The target is a phosphohistidine phosphatase from Bartonella, or possibly one domain of it: MRHGEAEIGKKLEKDIDRPLSEKGRFGAKIIGTILPDYVSGPLTIICSPAQRTRQTLDALCLKSSISLKFIDKLYYGNFDDYISLITTISQDGVPLLVIGHNPAISQVVTQLNSNCLPVASRPRFLQPANLALFDFPIAKNRISIGRGNFIALLKP

The starting design was a 67-residue minibinder: MREITKKEYNDVADLFPVVYHQFKKATGKGLTDEEYDELFQKFVELYLENPGTLTFEGVYEFLKQNV

Predicted structure:
Amino acid sequence: MRHGEAEIGKKLEKDIDRPLSEKGRFGAKIIGTILPDYVSGPLTIICSPAQRTRQTLDALCLKSSISLKFIDKLYYGNFDDYISLITTISQDGVPLLVIGHNPAISQVVTQLNSNCLPVASRPRFLQPANLALFDFPIAKNRISIGRGNFIALLKP
Amino acid sequence: MREITKKEYNDVADLFPVVYHQFKKATGKGLTDEEYDELFQKFVELYLENPGTLTFEGVYEFLKQNV
Repeated sequence: MRHGEAEIGKKLEKDIDRPLSEKGRFGAKIIGTILPDYVSGPLTIICSPAQRTRQTLDALCLKSSISLKFIDKLYYGNFDDYISLITTISQDGVPLLVIGHNPAISQVVTQLNSNCLPVASRPRFLQPANLALFDFPIAKNRISIGRGNFIALLKP
Repeated sequence: MREITKKEYNDVADLFPVVYHQFKKATGKGLTDEEYDELFQKFVELYLENPGTLTFEGVYEFLKQNV
């Protein structure tokens, strides 16, 4: 999931502290009303520590018991960092929600897809508050490039 | 003359820190908070004149020329 729309930064405001706009908060809330139709039970969450990603998570209003970690590399990491985190943290039969930033989060979505879109990494494919859902063949091996079965792209 | 949209600002602000982090790692050249903010705003101006610069390579080259 890419965070909701954030405000334009104020002079000398640190980017990590930049908050969601009102529109961004409502967009994330809409996604939170839709997500239960696709995912039930315990959910593992890894989230960037940025204010806009934290506020996106809060706006989702998830009610199930969850494992939640804030991971610095989701704020400034590239595609390889995101893939490494996802493959390390993913567990069979446990849904994983990643809340992060373009370009890396969009590159992950476009590269994991096994359907006829293996072409180019698209660094801005996800718009604010977009959530891409994938199903992976469990078993043996985990999340890998080109192995994801695309289920849906949730938009607010 | 043109103002940056929130969408455009979010796209710039998502990419610029990532490229800066890798630039700093590769070159050892860090910025103060004020220097970072100044260069970020200069890049926003470049983006508004030429949106095609919003790539990893475009931001990295900008940092090489201005840091």

The target site combined a basic cluster (Arg2, Arg18 and Arg52, with His3), a loop from Glu5 to Gly9, a ring-rich surface (Tyr75, Tyr76 and Pro103), and a loop carrying Arg124 and Gln127. The binder met it mainly through its first helix. Every structure and binding outcome here came from computation, not experiment. Substitutions always refer to the binder, and the parent sequence is the best design at that point.

## Round 1: K6I + D11V

In the binder's first helix, Lys6 lay against target Glu5 and Ile8 and formed a salt bridge with Glu7. Binder Asp11 paired with target Arg2 and touched Arg124. Replacing both was predicted to be severely damaging, and no reliable binding pose emerged. Hydrophobic side chains cannot keep those salt bridges, a plausible cause, though neither substitution could be blamed alone. The starting design remained the parent sequence.

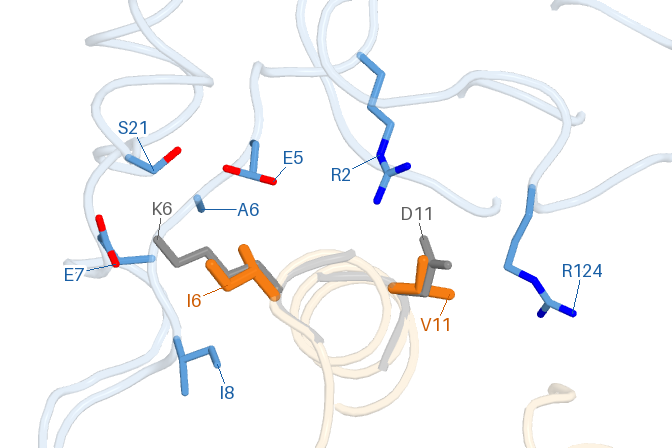
K6I + D11V laid onto the earlier pose near target Arg2, Glu7, Ile8 and Arg124, with old side chains gray, new ones orange and target residues blue. Dashes in these pictures mark polar contacts in a single prediction; the text counts only contacts that most of the models share.

## Round 2: K7V

Binder Lys7, also in the first helix, hydrogen-bonded to target Gln127. Valine here was expected to enhance affinity, and K7V entered the parent sequence. The new side chain only grazed target Glu5 and Gln127, so its contacts did not explain the gain. Removing a long, flexible cation near an arginine-rich site may have been worth more than the hydrogen bond.

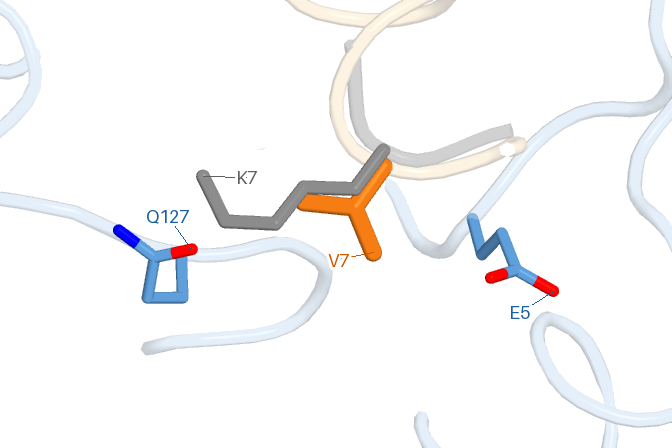
K7V beside target Glu5 and Gln127.

## Round 3: D14L + D37W

Binder Asp14, in the first helix, formed salt bridges with target Arg2 and Arg52, hydrogen-bonded to His3 and touched His101. Binder Asp37, in the second helix, rested against target Leu12. The pair was expected to reduce affinity sharply and was dropped. The variant could not be placed on the target with confidence. Losing a carboxylate at the basic cluster seemed the likelier cause, but the bulky tryptophan may have contributed.

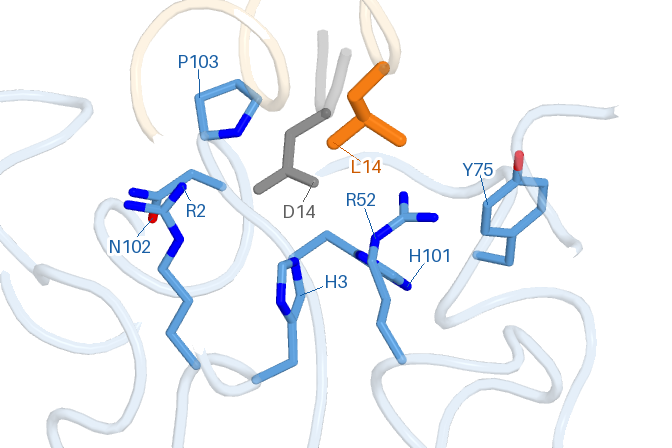
D14L among target Arg2, His3, Arg52 and His101.

## Round 4: N10F

From the first helix, binder Asn10 touched target Ala6 and hydrogen-bonded to its backbone. Phenylalanine was predicted to be highly damaging, so the parent sequence stood. No dependable pose was found. The ring cannot make that hydrogen bond and was probably too large and nonpolar for these surroundings.

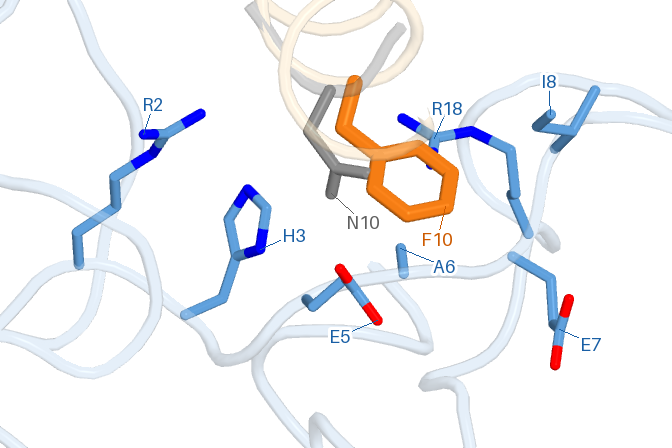
N10F laid onto the earlier pose near target Arg2, His3, Ala6 and Arg18.

## Round 5: V7Y + E34Y

Binder Val7 lightly brushed target Glu5 and Gln127, while binder Glu34, in the second helix, touched target Leu12. The tyrosines together were expected to reduce affinity and were not kept. Tyr7 of the binder hydrogen-bonded to target Gln127 and lay against it and Pro128, and binder Tyr34 still met target Leu12. Added contact thus brought no net benefit. Position 7 may prefer a compact residue, although either substitution could have been responsible.

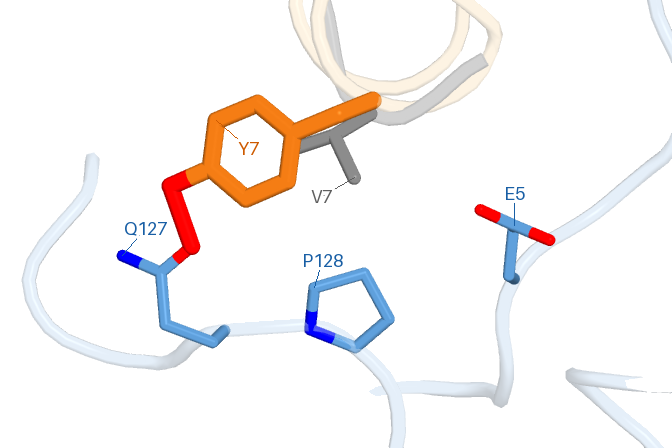
V7Y beside target Glu5, Gln127 and Pro128.

## Round 6: N10D + P17V

Binder Asn10 hydrogen-bonded to the backbone of target Ala6, and binder Pro17, farther along the first helix, scarcely reached target Asp15 and Tyr75. This combination was predicted to be strongly advantageous, and both substitutions joined the parent sequence.

Binder Asp10 formed salt bridges with target Arg2, Arg18 and Arg52 and a hydrogen bond with His3, while binder Val17 settled against target Tyr75 and Tyr76. Binder Asp14 gave up its bonds to target Arg2 and His3 and sat near the like charge of target Asp15. Binder Val7 and Val18 gained contact with target Pro128 and Gly77, respectively, and binder Asp37 left target Leu12.

A carboxylate plausibly suited the arginine cluster much as a phosphate would. Valine offered nonpolar surface to the tyrosines and restored a backbone NH that proline lacks. The share due to each substitution was unresolved.

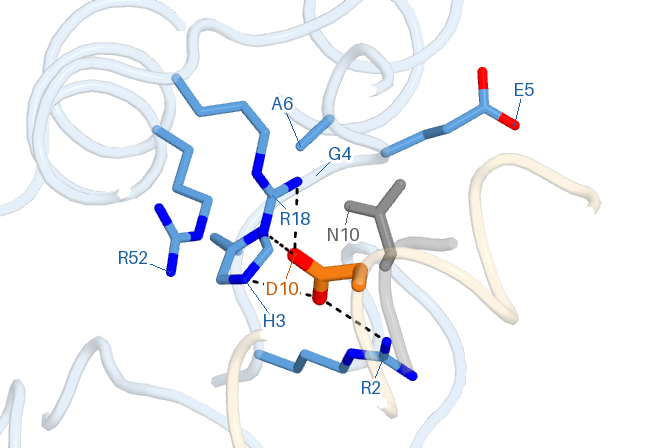
N10D among target Arg2, His3, Ala6, Arg18 and Arg52.

## Round 7: N50D

Asn50, in a binder loop, had no lasting contact with the target. Aspartate was predicted to be tolerated without benefit and was not adopted. It also made no stable contact, probably lying too far away for its charge to matter.

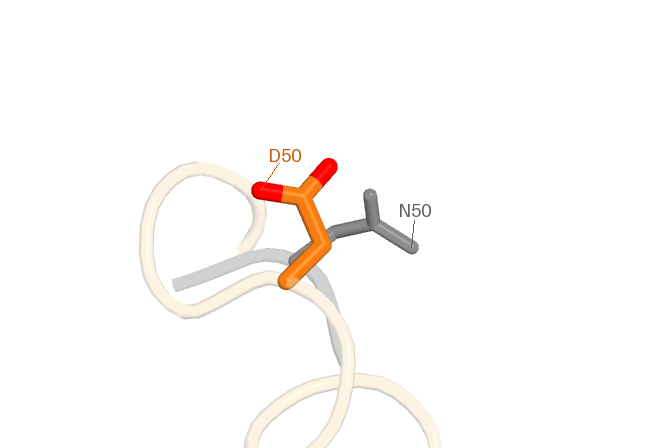
N50D, with no target residue close enough to draw.

## Round 8: D10N + V18F

Binder Asp10 engaged the target's arginine cluster and His3, and binder Val18, in the first helix, lay against target Tyr76, Gly77 and Asn78. Changing both was expected to reduce affinity, and the parent sequence was retained. Binder Asn10 returned to target Ala6, binder Asp14 regained target Arg2 and His3, and binder Phe18 exchanged target Tyr76 for Pro103. The lost charge, the larger ring or both could have accounted for the decline.

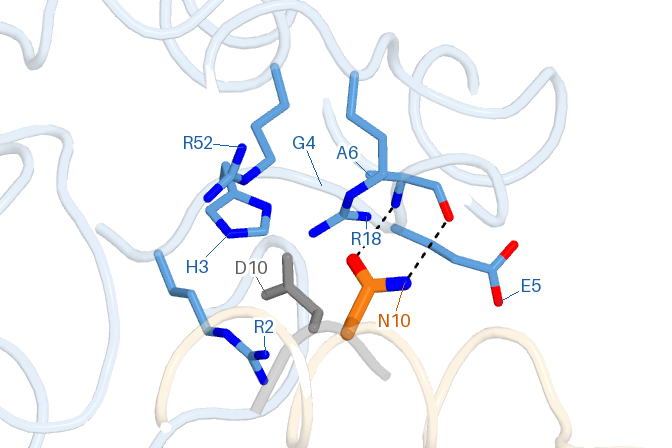
D10N among target Arg2, His3, Ala6, Arg18 and Arg52.

## Round 9: D11L

Binder Asp11 formed a salt bridge with target Arg2 and leaned on Arg124. Leucine was predicted to be damaging and was set aside. It still touched target Arg124 but lost the salt bridge, and the binder's contacts with target Pro128 and Asn78 lapsed too. Nonpolar contact apparently could not replace the charge pairing.

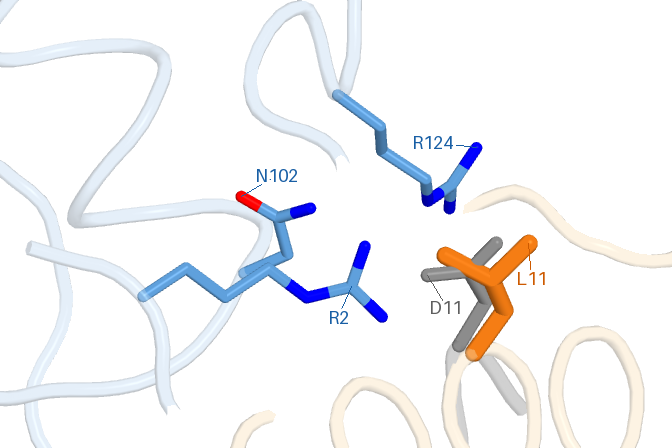
D11L near target Arg2, Asn102 and Arg124.

## Round 10: D11Q

The same binder aspartate, which met target Arg2 and Arg124, was changed to glutamine. A reduction in affinity was expected, so Asp11 stayed. Glutamine kept only the contact with target Arg124, and elsewhere the binder lost contacts with target Pro128, Pro103 and Asn78. Since both polar and nonpolar neutral residues fell short, the negative charge was probably what mattered.

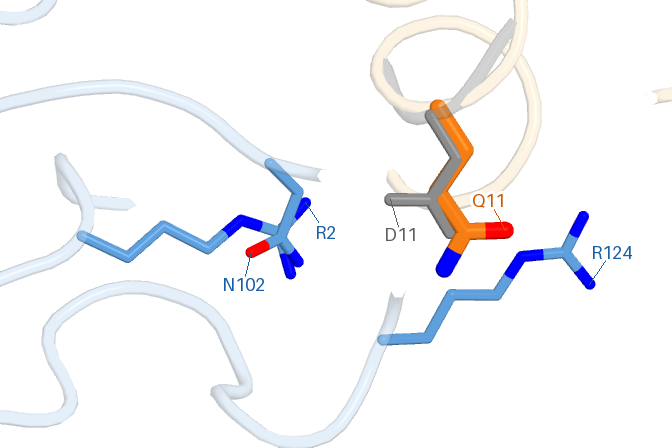
D11Q near target Arg2, Asn102 and Arg124.

## Round 11: V18F

Binder Val18, resting on target Tyr76, Gly77 and Asn78, was now replaced by itself. The substitution was predicted to be damaging and was discarded. Phenylalanine reached target Gly77, Asn78 and Pro103, but both it and binder Val17 lost target Tyr76, with Val17 gaining target Asp15. The larger ring likely disturbed the fit around that tyrosine. This also meant that the decline in round 8 could not be assigned to D10N.

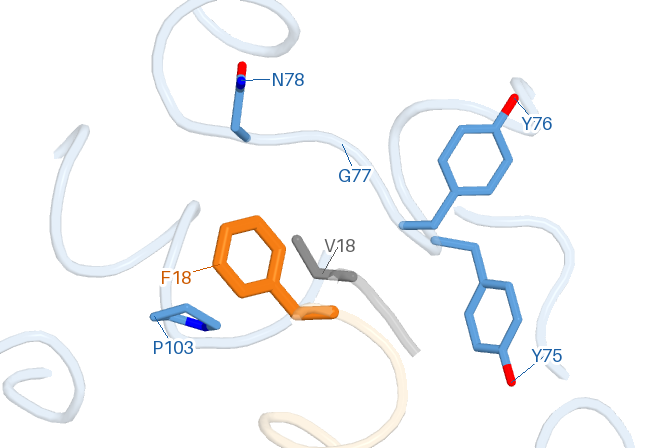
V18F beside target Tyr76, Gly77, Asn78 and Pro103.

## Round 12: D37S + E61N

Neither Asp37 in the binder's second helix nor Glu61 in its third touched the target consistently. Predicted affinity was essentially unchanged, and the parent sequence stood. The replacements made no stable contact either. Binder Asp14 gained a hydrogen bond to target His3 and binder Val18 lost target Gly77, with no evident net effect.

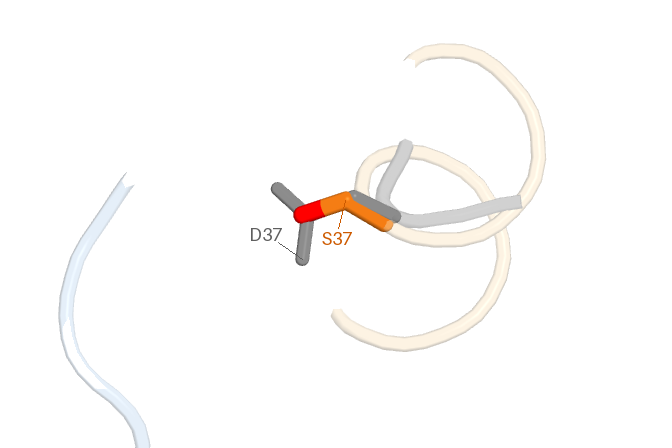
D37S, with no target residue near enough to show.

## Round 13: Y9R

Binder Tyr9, in the first helix, lay against target Ile8, Gly9 and Arg18 and hydrogen-bonded to the Gly9 backbone. Arginine was expected to reduce affinity and was not carried forward. It touched target Ile8, bonded to that residue's backbone and formed a salt bridge with target Asp15, but it also approached target Arg18. Charge repulsion and the loss of the ring's packing probably outweighed the new bonds.

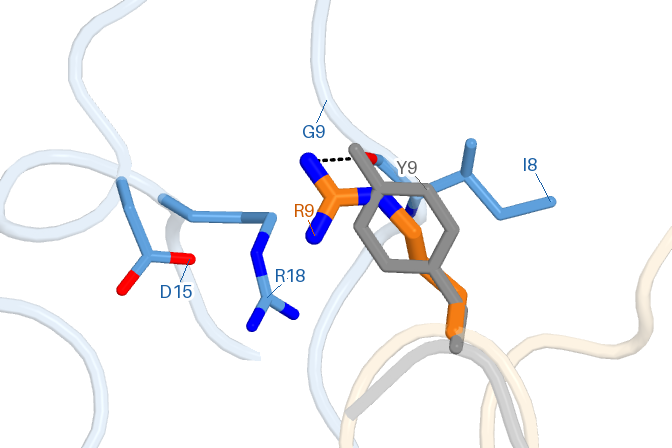
Y9R among target Ile8, Gly9, Asp15 and Arg18.

## Round 14: Q22E

Gln22, in the binder's first helix, made only glancing contact with target Asn78. Glutamate was predicted to be tolerated, with no gain to carry forward. It sat near the like charge of target Asp81, perhaps at little cost because water screens charges at the edge of an interface.

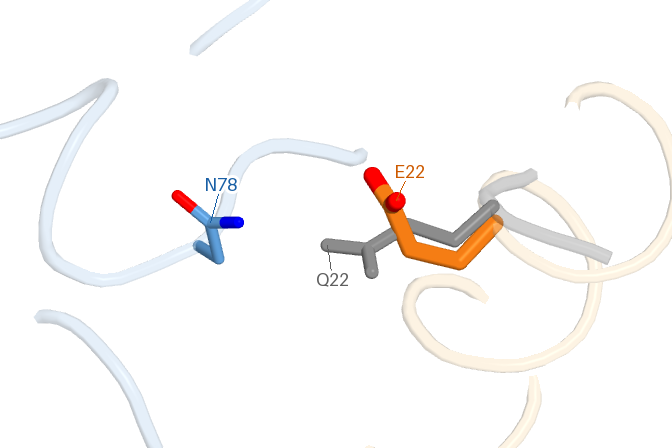
Q22E near target Asn78.

## Round 15: Q41E + E57D

Binder Gln41 and Glu57, in the second and third helices, had no persistent partners on the target. These substitutions were expected to leave affinity about the same and were not kept. Neither new residue found a steady partner, consistent with positions outside the interface.

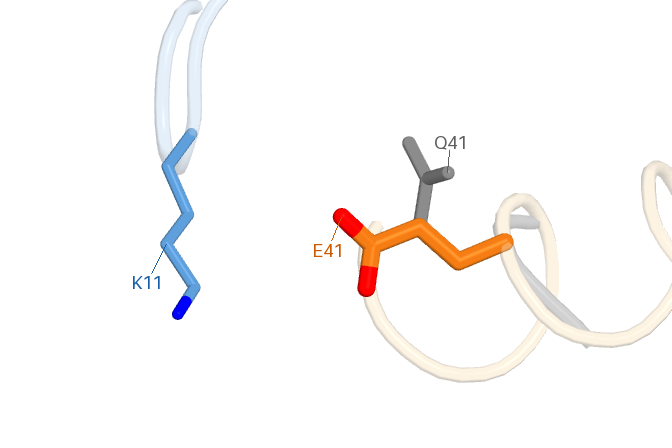
Q41E with target Lys11.

## Round 16: L15V + V18N

In the first helix, binder Leu15 touched target Pro103, and binder Val18 met target Tyr76, Gly77 and Asn78. The pair was predicted to be damaging, leaving the parent sequence in place. Binder Val15 still reached target Pro103, and binder Asn18 hydrogen-bonded to the backbones of target Tyr76 and Gly77. However, binder Asp10 lost target Arg2, His3 and Arg52 and bonded to the Ala6 backbone instead. One or both substitutions may have shifted the helix enough to disrupt its fit at the basic cluster.

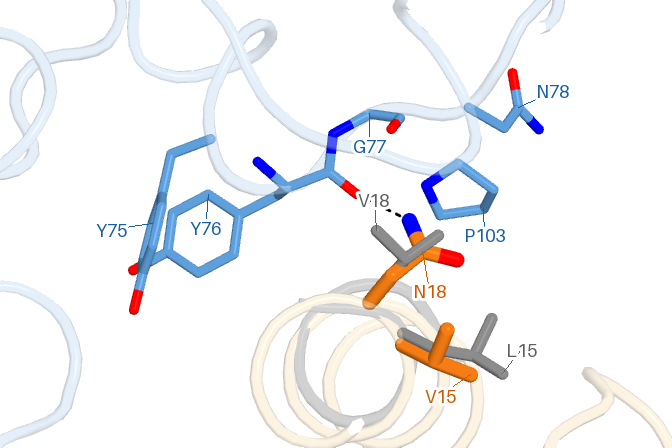
L15V + V18N beside target Tyr76, Gly77, Asn78 and Pro103.

## Round 17: D37S

Binder Asp37, which lacked a stable target contact in the parent sequence, was changed alone. Serine was predicted to be neutral and was not adopted. It too made no lasting contact, suggesting that this position contributed little.

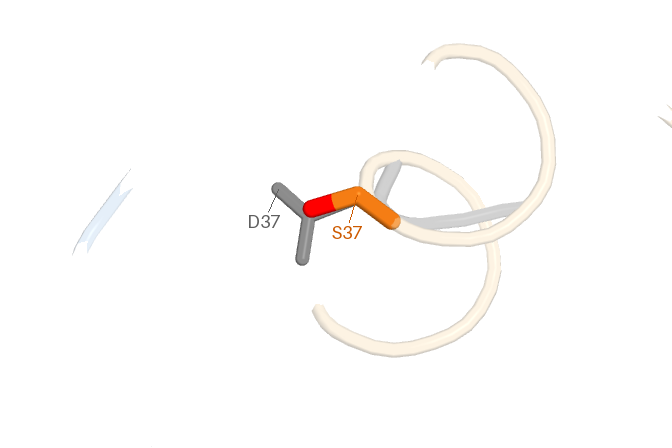
D37S, with no target residue within drawing range.

## What the predictions favor

The best design came from round 6 and carried K7V + N10D + P17V: MREITKVEYDDVADLFVVVYHQFKKATGKGLTDEEYDELFQKFVELYLENPGTLTFEGVYEFLKQNV

It was expected to have greatly enhanced affinity relative to the start, and its interface was modelled with confidence.

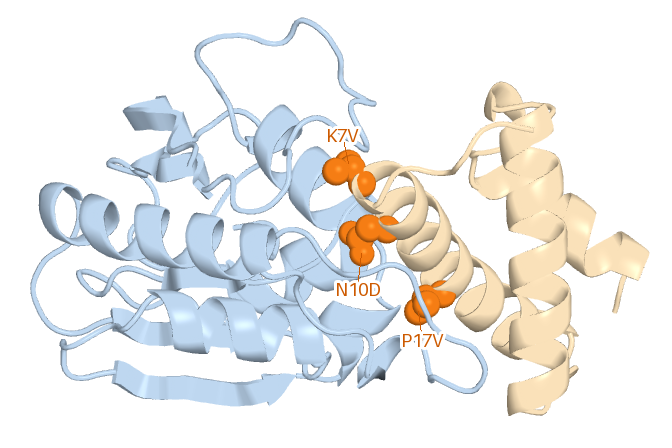
The whole final complex, with the target pale blue, the binder pale orange and the side chains changed by K7V + N10D + P17V as orange spheres.

The predictions favored a first helix that presents acidic side chains to the target's basic cluster. Binder Asp10 paired with target Arg2, Arg18 and Arg52, binder Asp11 with target Arg2, and binder Asp14 with target Arg52. The evidence for charge was cleanest at position 11, since the other aspartates were introduced or removed only alongside a second substitution.

Around that center, the preferred design placed compact valines at binder positions 7, 17 and 18, the first against target Pro128 and the others along target Tyr75 to Asn78. Binder Tyr9 supplied an aromatic ring against target Ile8, Gly9 and Arg18. Binder Leu15 and His21 met target Pro103 and Tyr76, while binder Lys6 and Asp33 formed salt bridges with target Glu7 and Lys14, though none of these was tested alone.

Polar substitutions away from the interface made little predicted difference. The changes to avoid were neutralizing the central aspartates, placing a bulky ring at binder position 10 or 18, and putting a positive charge at position 9. A new hydrogen bond was no guarantee of higher predicted affinity, particularly when the salt bridges to the basic cluster were disturbed.